The target is TusD, a subunit of the sulfurtransferase complex of *Buchnera aphidicola*.

Target sequence: MIYTIIIKGSSCGTENSLSALFFSRALICKNKHKIKSIFFVSDGVLNANKFISPEINEYNLKKKWSIFSLTNKVKLNVCFSAALRRGIIGIKETCNIKILEGNLDIFFKISSLEKLSRHIKISDRVIQF

Starting binder: MSERARRALRLARSFQRLTQYPDKVKILGARQKGGSLIATLEVNGKRRVIILDANNPPSDKELKEEVERVEN

A model of the two together, with the target as the first chain:
């Protein structure tokens, strides 16, 4: 089964992103299913902020997502418009707003909703966290 | 592990158990709402909705009964 995972929950204040991480790990662990993409939309784009500092005894979700992506070769896609609206700035955007450094973590990539639509079409299951 | 993380793990495990059912059980989609995952299934050509609650996760028996329930 091919999955597209959509994440709307922020990295803090909710459990949505953490649920998605645990499910994604479990899904790939059996080597029976494939994740086409993980797509952060709405408040979920806040997961990609490289300056997030977790509380003591809380998971560093950004780090855990980055490790997951590297280990399993799964892209971490971030909705462009949602990111811009919430102040998540990639390298390309730094030139447009004249700042020296963006806050998008290196393992997350700015993507479009059109790309999300393509990934949904080829997936057997679409799960929204 | 925090309570938020424990709830997240319980929810993920409950949904993983649901994904292990045979080909007769199709998962059409799922969405998380708060501490619950709302899964839409197709079982024997009929659409069904199952709610997985992180605060009160179903047992294996309860999940099997819900998946295999016959509507009359």

All structures and outcomes here are computed predictions, and none has been tested in the lab.

## Step 1: R4S and A8V

Both substitutions sit in the binder's first helix. Arg4 lies against the target's Gly13, Thr14 and Glu15 and forms a salt bridge with Glu58, while Ala8 nestles among the target's Leu18, Ser19 and Phe22.

The variant ranks far lower than the starting design, which remains the reference, the best design so far. No reliable binding pose emerges. Serine cannot keep the salt bridge, and branched valine may crowd the space around Ala8, so either could be responsible.

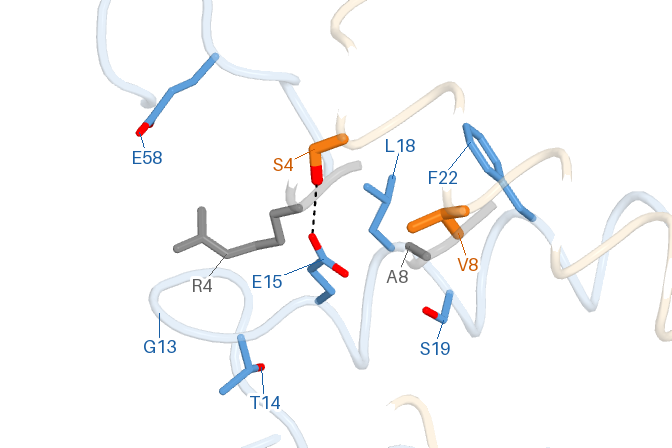
A8V and R4S near the target's Glu15, Leu18, Phe22 and Glu58, with old side chains in gray, new ones in orange and target residues in blue. These views use one predicted model apiece and draw its polar contacts as dashes; the text goes by what most predictions agree on, which may be fewer bonds.

## Step 2: T19V, P22L and K33A

The binder's Thr19, in the first helix, rests on the target's Phe23. Pro22 in the following loop and Lys33 in the first strand make no lasting contact.

Together, the substitutions are predicted to be very harmful, and the binder's placement becomes uncertain. The contacts do not explain so large a drop.

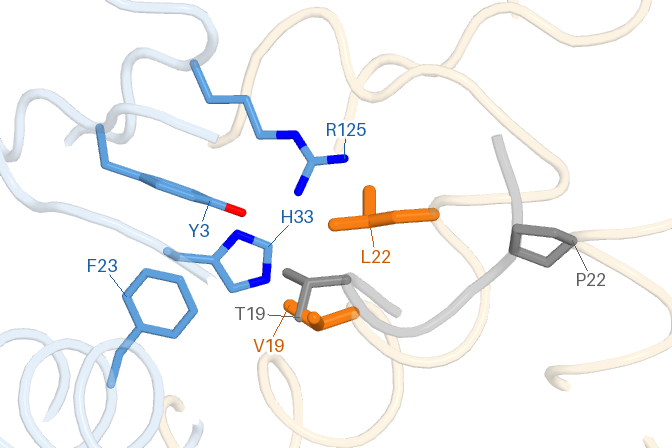
T19V and P22L beside the target's Tyr3, Phe23, His33 and Arg125.

## Step 3: A8Y, F15Y and Q16F

Three helix positions receive new aromatic side chains. Ala8 faces the target's Leu18, Ser19 and Phe22, Phe15 meets its Phe23 and Ile127, and Gln16 touches its Ala26.

This design ranks lower and has no dependable pose. Tyrosine may be too large for position 8, though the other substitutions could contribute.

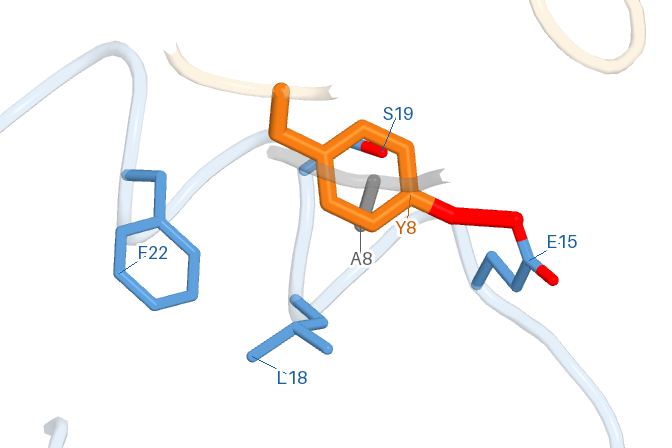
A8Y among the target's Glu15, Leu18, Ser19 and Phe22.

## Step 4: A8L, R31K and G35I

Leucine now replaces the binder's closely packed Ala8. Arg31, on the first strand, only grazes the target's Gln128, and Gly35, in a loop, just reaches the target's Glu15.

The result ranks far below the reference, with no clear docking position. Crowding at position 8 is again plausible, and losing a glycine may also strain the loop.

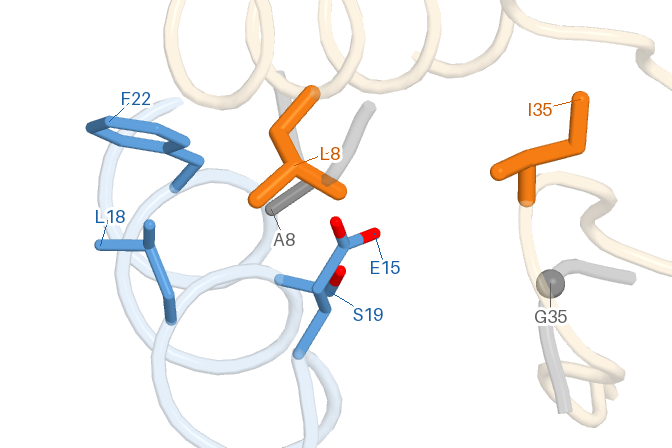
A8L and G35I with the target's Glu15, Leu18, Ser19 and Phe22.

## Step 5: L9K and G34P

The helix residue Leu9 leans on the target's Phe22, and the loop residue Gly34 brushes the target's Glu15 and Asn16.

The pair is predicted to be very harmful, leaving the pose unresolved. Lysine puts a charge where a hydrophobic side chain met an aromatic ring, and proline restricts a flexible backbone. Either might be costly.

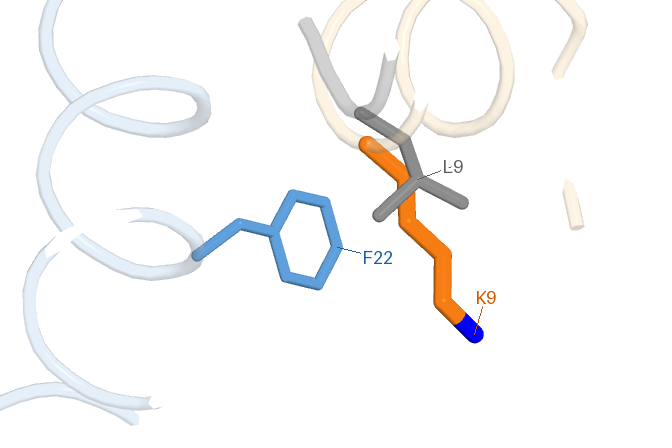
L9K next to the target's Phe22.

## Step 6: R31E and L37D

Two acidic residues enter the binder's strands. Arg31 has only a glancing contact with the target's Gln128, and Leu37, on the second strand, has no steady partner on the target.

The variant ranks far lower and cannot be placed with confidence. Little direct contact is at stake, so the cause may lie within the binder: aspartate is a poor strand former and could unsettle the fold.

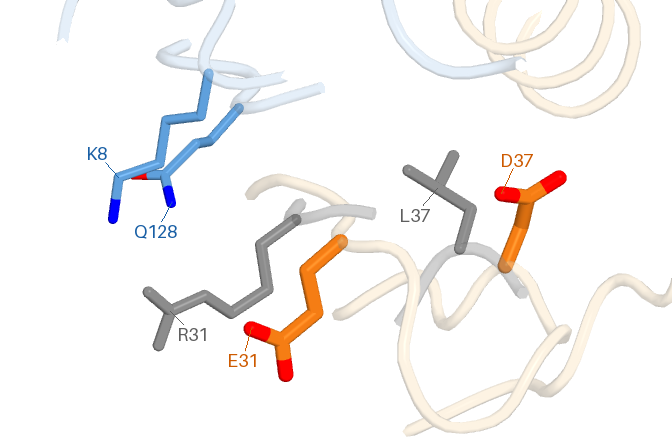
R31E and L37D with the target's Lys8 and Gln128.

## Step 7: A30Y and G35A

The binder's Ala30 pairs with a target strand, making backbone hydrogen bonds to Val126 and Gln128 and touching Ile127. Gly35 sits at the fringe, near the target's Glu15.

These substitutions are predicted to do considerable harm, and no convincing complex forms. Strand pairing needs two backbones to come close, which a tyrosine ring might obstruct, but G35A could share the blame.

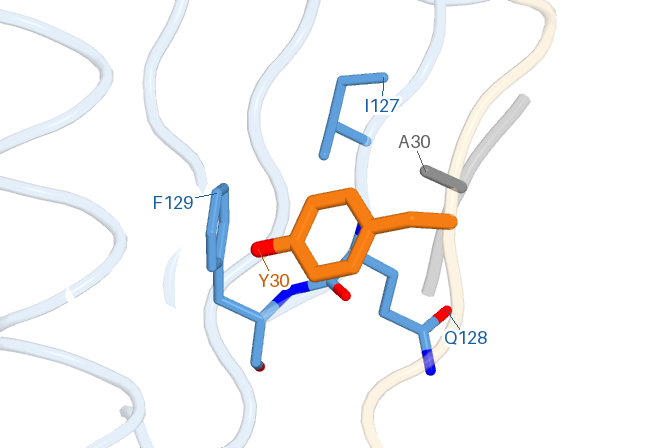
A30Y alongside the target's Ile127, Gln128 and Phe129.

## Step 8: A8L and T19S

Leucine again replaces Ala8 opposite the target's Leu18, Ser19 and Phe22. Thr19, which contacts the target's Phe23, loses a methyl group.

The design ranks far lower, with an uncertain pose. A8L has now fared badly with different partners, strengthening the inference that position 8 has little spare room.

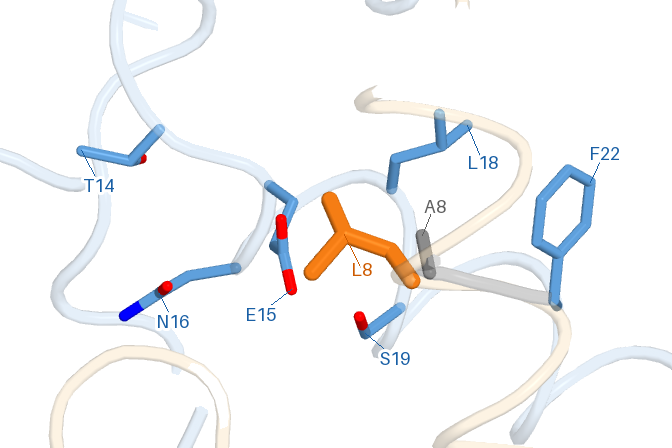
A8L near the target's Glu15, Leu18, Ser19 and Phe22.

## Step 9: R13K, Q32N and N55F

Gln32, on the binder's first strand, hydrogen bonds to the target's Asn16, lies against Asn16 and Phe129, and pairs its backbone with Gln128. The binder's Arg13 and Asn55 have no regular target contacts.

The combination is predicted to be harmful and gives no trustworthy pose. Asparagine keeps the amide but is one carbon shorter, so it may fall short of glutamine's partners.

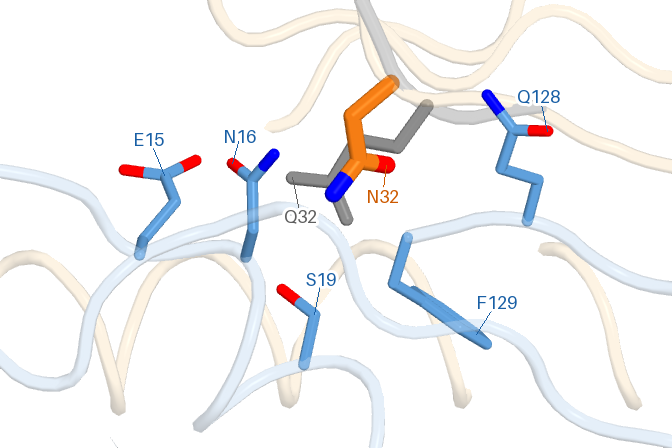
Q32N with the target's Asn16, Gln128 and Phe129.

## Step 10: R4K and Q32I

This step alters two polar links: the salt bridge from Arg4 to the target's Glu58, and the hydrogen bond from Gln32 to the target's Asn16.

It ranks lower than the reference, and where the binder sits is unclear. Lysine keeps the positive charge, whereas isoleucine's side chain cannot hydrogen bond, making Q32I a reasonable but unproven suspect.

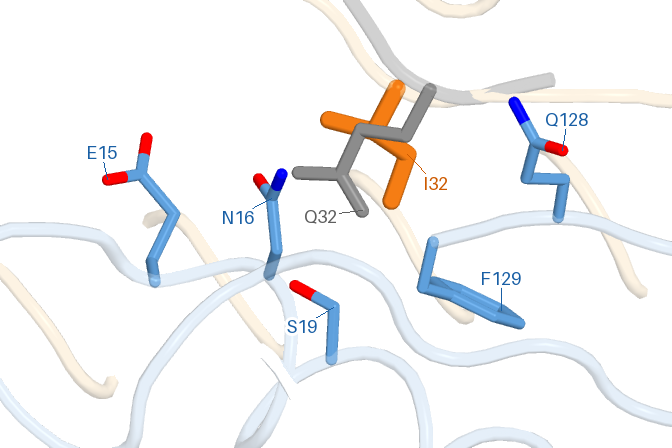
Q32I with the target's Asn16, Gln128 and Phe129.

## Step 11: F15M and P22L

The binder's Phe15 presses against the target's Phe23 and Ile127, while Pro22 makes no consistent contact.

The variant ranks higher and becomes the reference, carrying both substitutions forward. The pose shifts, with Met15 fitting against the target's Ser19, Phe23 and Phe129, and Leu22 lightly touching its Tyr3, Phe23, Leu27 and His33. The binder's Ala12, Arg13 and Thr19 gain contacts with the target's Leu18, Phe22 and Ala26, respectively. Meanwhile, Arg4 leaves the target's Thr14 and Glu15, and Ala5 leaves its Tyr59.

Methionine is hydrophobic but flexible, and may let the helix settle where a rigid ring could not. P22L also appeared in step 2, so it does not guarantee a gain, although it may contribute here.

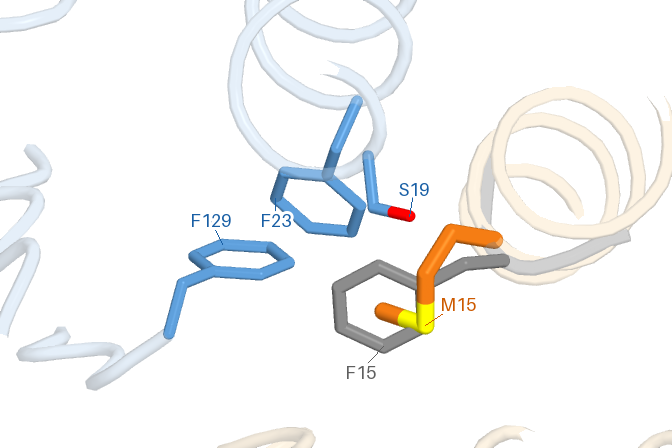
F15M among the target's Ser19, Phe23 and Phe129.

## Step 12: A8W and Q20M

In the shifted pose, the binder's Ala8 sits against the target's Glu15. Gln20, farther along the helix, skims the target's Lys30.

The pair is predicted to be very harmful, and the well-defined pose disappears. Every enlargement of Ala8 has accompanied a loss, which suggests a size limit, though none was tested alone.

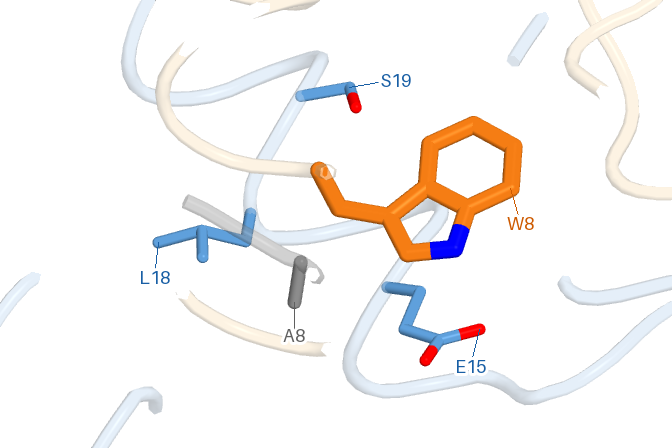
A8W beside the target's Glu15, Leu18 and Ser19.

## Step 13: M15F and L63F

Phenylalanine returns in place of Met15, which contacts the target's Ser19, Phe23 and Phe129. Leu63, in the binder's second helix, has no stable contact with the target.

This design ranks far lower and lacks a reliable pose. Because Leu22 is still present, the result supports a role for Met15, but L63F could also disturb the binder's own packing.

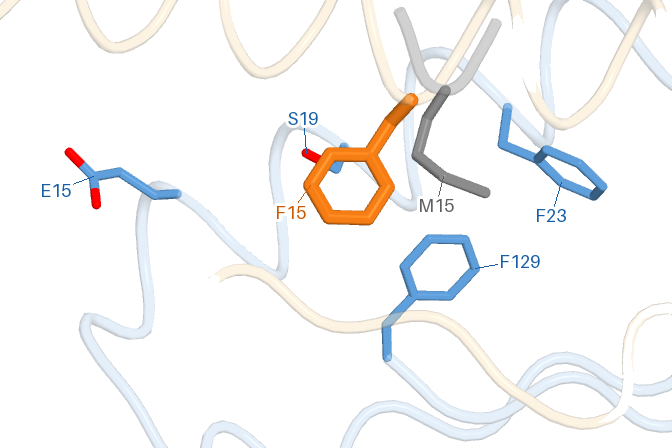
M15F with the target's Glu15, Ser19, Phe23 and Phe129.

## Step 14: L11I and R13P

Midway along the first helix, Leu11 makes faint contact with the target's Ser19, and Arg13 lies across its Phe22.

The substitutions are predicted to be strongly harmful, with no settled placement. Proline is the likelier cause, since it lacks the backbone NH that a helix needs for its hydrogen bonds.

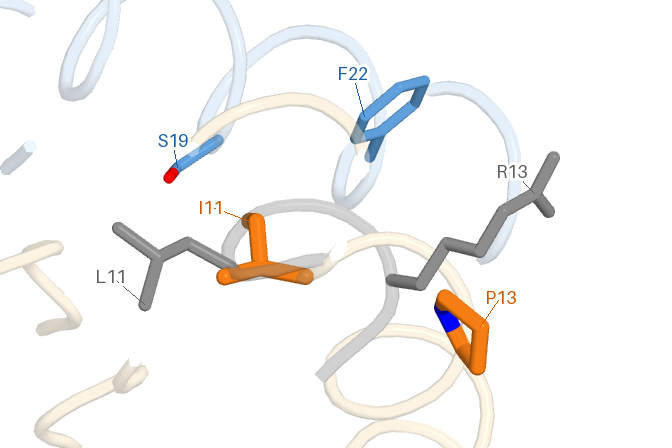
L11I and R13P near the target's Ser19 and Phe22.

## Step 15: S2H and Q32Y

In the current reference, Ser2 near the binder's N-terminus hydrogen bonds to the target's Glu58. Gln32 touches the target's Glu15 and has a backbone hydrogen bond with Asn16.

The pair is predicted to be helpful, and this design takes over as the reference. Tyr32 lies against the target's Glu15, Asn16 and Ser19 and hydrogen bonds to Ser19, while His2 finds no steady partner. The binder's Leu11 and Ala12 pick up the target's Glu15 and Ser19, respectively, and Thr19 loses the target's Lys30.

The contacts point to tyrosine, with its broad ring and polar tip, as the likelier source of the gain, though its effect is not isolated.

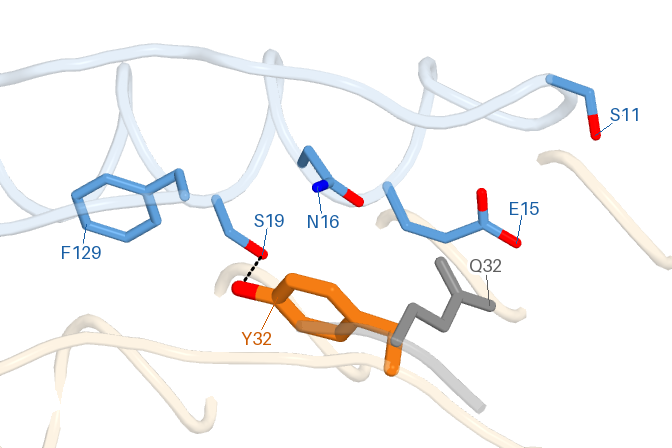
Q32Y with the target's Glu15, Asn16, Ser19 and Phe129.

## Step 16: L22Y, K26D and Y32Q

The binder's Leu22 brushes the patch around the target's Phe23, and Lys26 lies against the target's Arg125 despite their shared positive charge. Tyr32 engages the target's Glu15, Asn16 and Ser19.

The variant ranks far lower and binds in a different predicted pose. Tyr22 makes a backbone hydrogen bond with the target's Arg125, Asp26 forms a salt bridge with its Lys8 and touches Gln128, and Gln32 has no lasting contact. The new salt bridge apparently cannot make up for the arrangement that is lost.

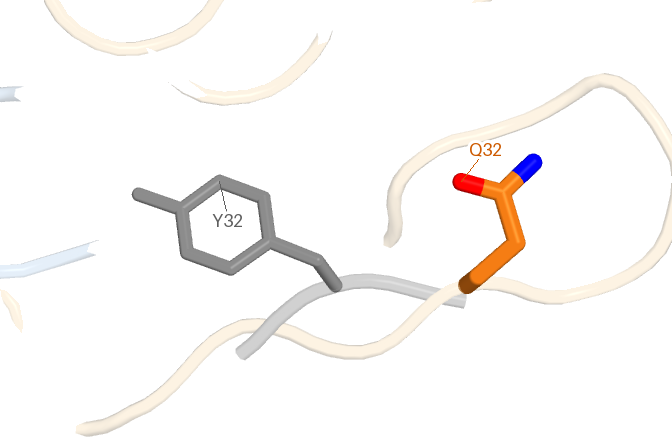
Y32Q, with no target residue close enough to be drawn.

## Step 17: H2S, A5L and Y32H

The binder's His2 has no steady contact, and Ala5 only just reaches the target's Glu58 and Tyr59. Tyr32 holds its place against the target's Glu15, Asn16 and Ser19.

This design ranks higher, and all three substitutions are kept. Ser2 again hydrogen bonds to the target's Glu58, and Leu5 fills out against Glu58 and Tyr59. His32 retains the contact with the target's Glu15 and the hydrogen bond to Ser19, and makes a backbone hydrogen bond with Asn16.

Elsewhere, Leu9 gains the target's Leu18. The salt bridge from Arg7 to the target's Glu15 is lost, as are the contacts that Leu11 and Ala12 gained in step 15. Better anchoring at the start of the helix may outweigh these losses, but the three substitutions cannot be separated.

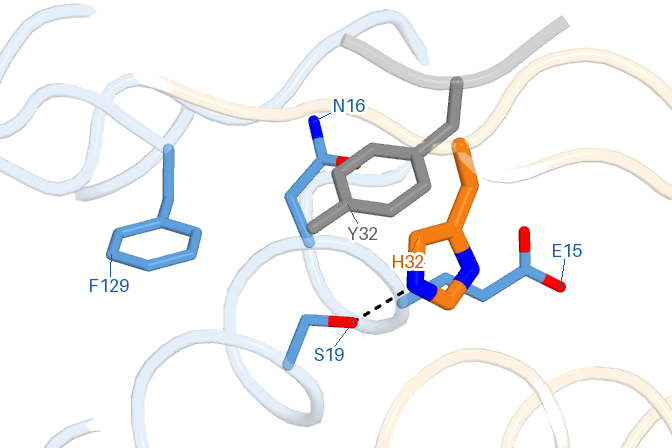
Y32H with the target's Glu15, Asn16, Ser19 and Phe129.

## What TusD wants from a binder

The design from step 17 is the best overall. It carries A5L, F15M, P22L and Q32H, ranks far higher than the start and has a confidently predicted interface.

Final binder: MSERLRRALRLARSMQRLTQYLDKVKILGARHKGGSLIATLEVNGKRRVIILDANNPPSDKELKEEVERVEN

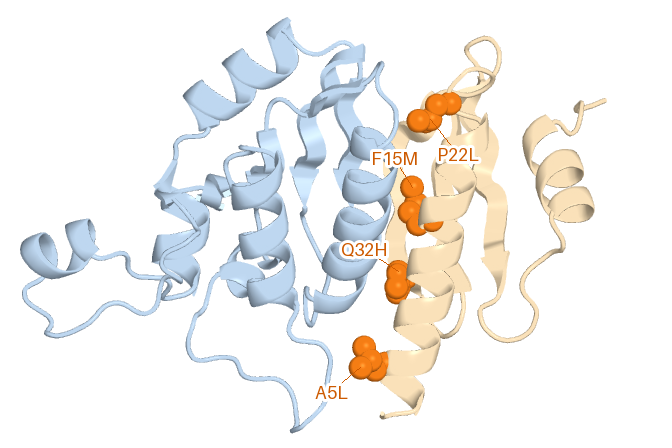
The final complex, with the target in pale blue, the binder in pale orange and the side chains that differ from the start as orange spheres.

The predictions favor a helix that covers the target's Leu18, Phe22 and Phe23 with a mostly nonpolar face, built from the binder's Leu9, Ala12, Met15 and Thr19. Flexible methionine appears preferable to an aromatic ring at position 15, and position 8 seems to need a residue as small as alanine. Near the N-terminus, the favored design pairs Ser2 with the target's Glu58 and sets Leu5 against its Glu58 and Tyr59.

Beside the helix, the predictions favor a strand whose Leu28 and Ala30 bond to the backbone of the target's Gln128, with Ile27 against the target's Phe23 and Ile127. Binder position 32 appears to suit a polar ring, histidine or tyrosine, that can hydrogen bond to the target's Ser19.

They argue against bulk at binder positions 8 and 30, charges in place of Leu9 or Leu37, proline within the helix, and replacing the loop glycines 34 and 35. Each of these cautions is an inference from substitutions made in combination.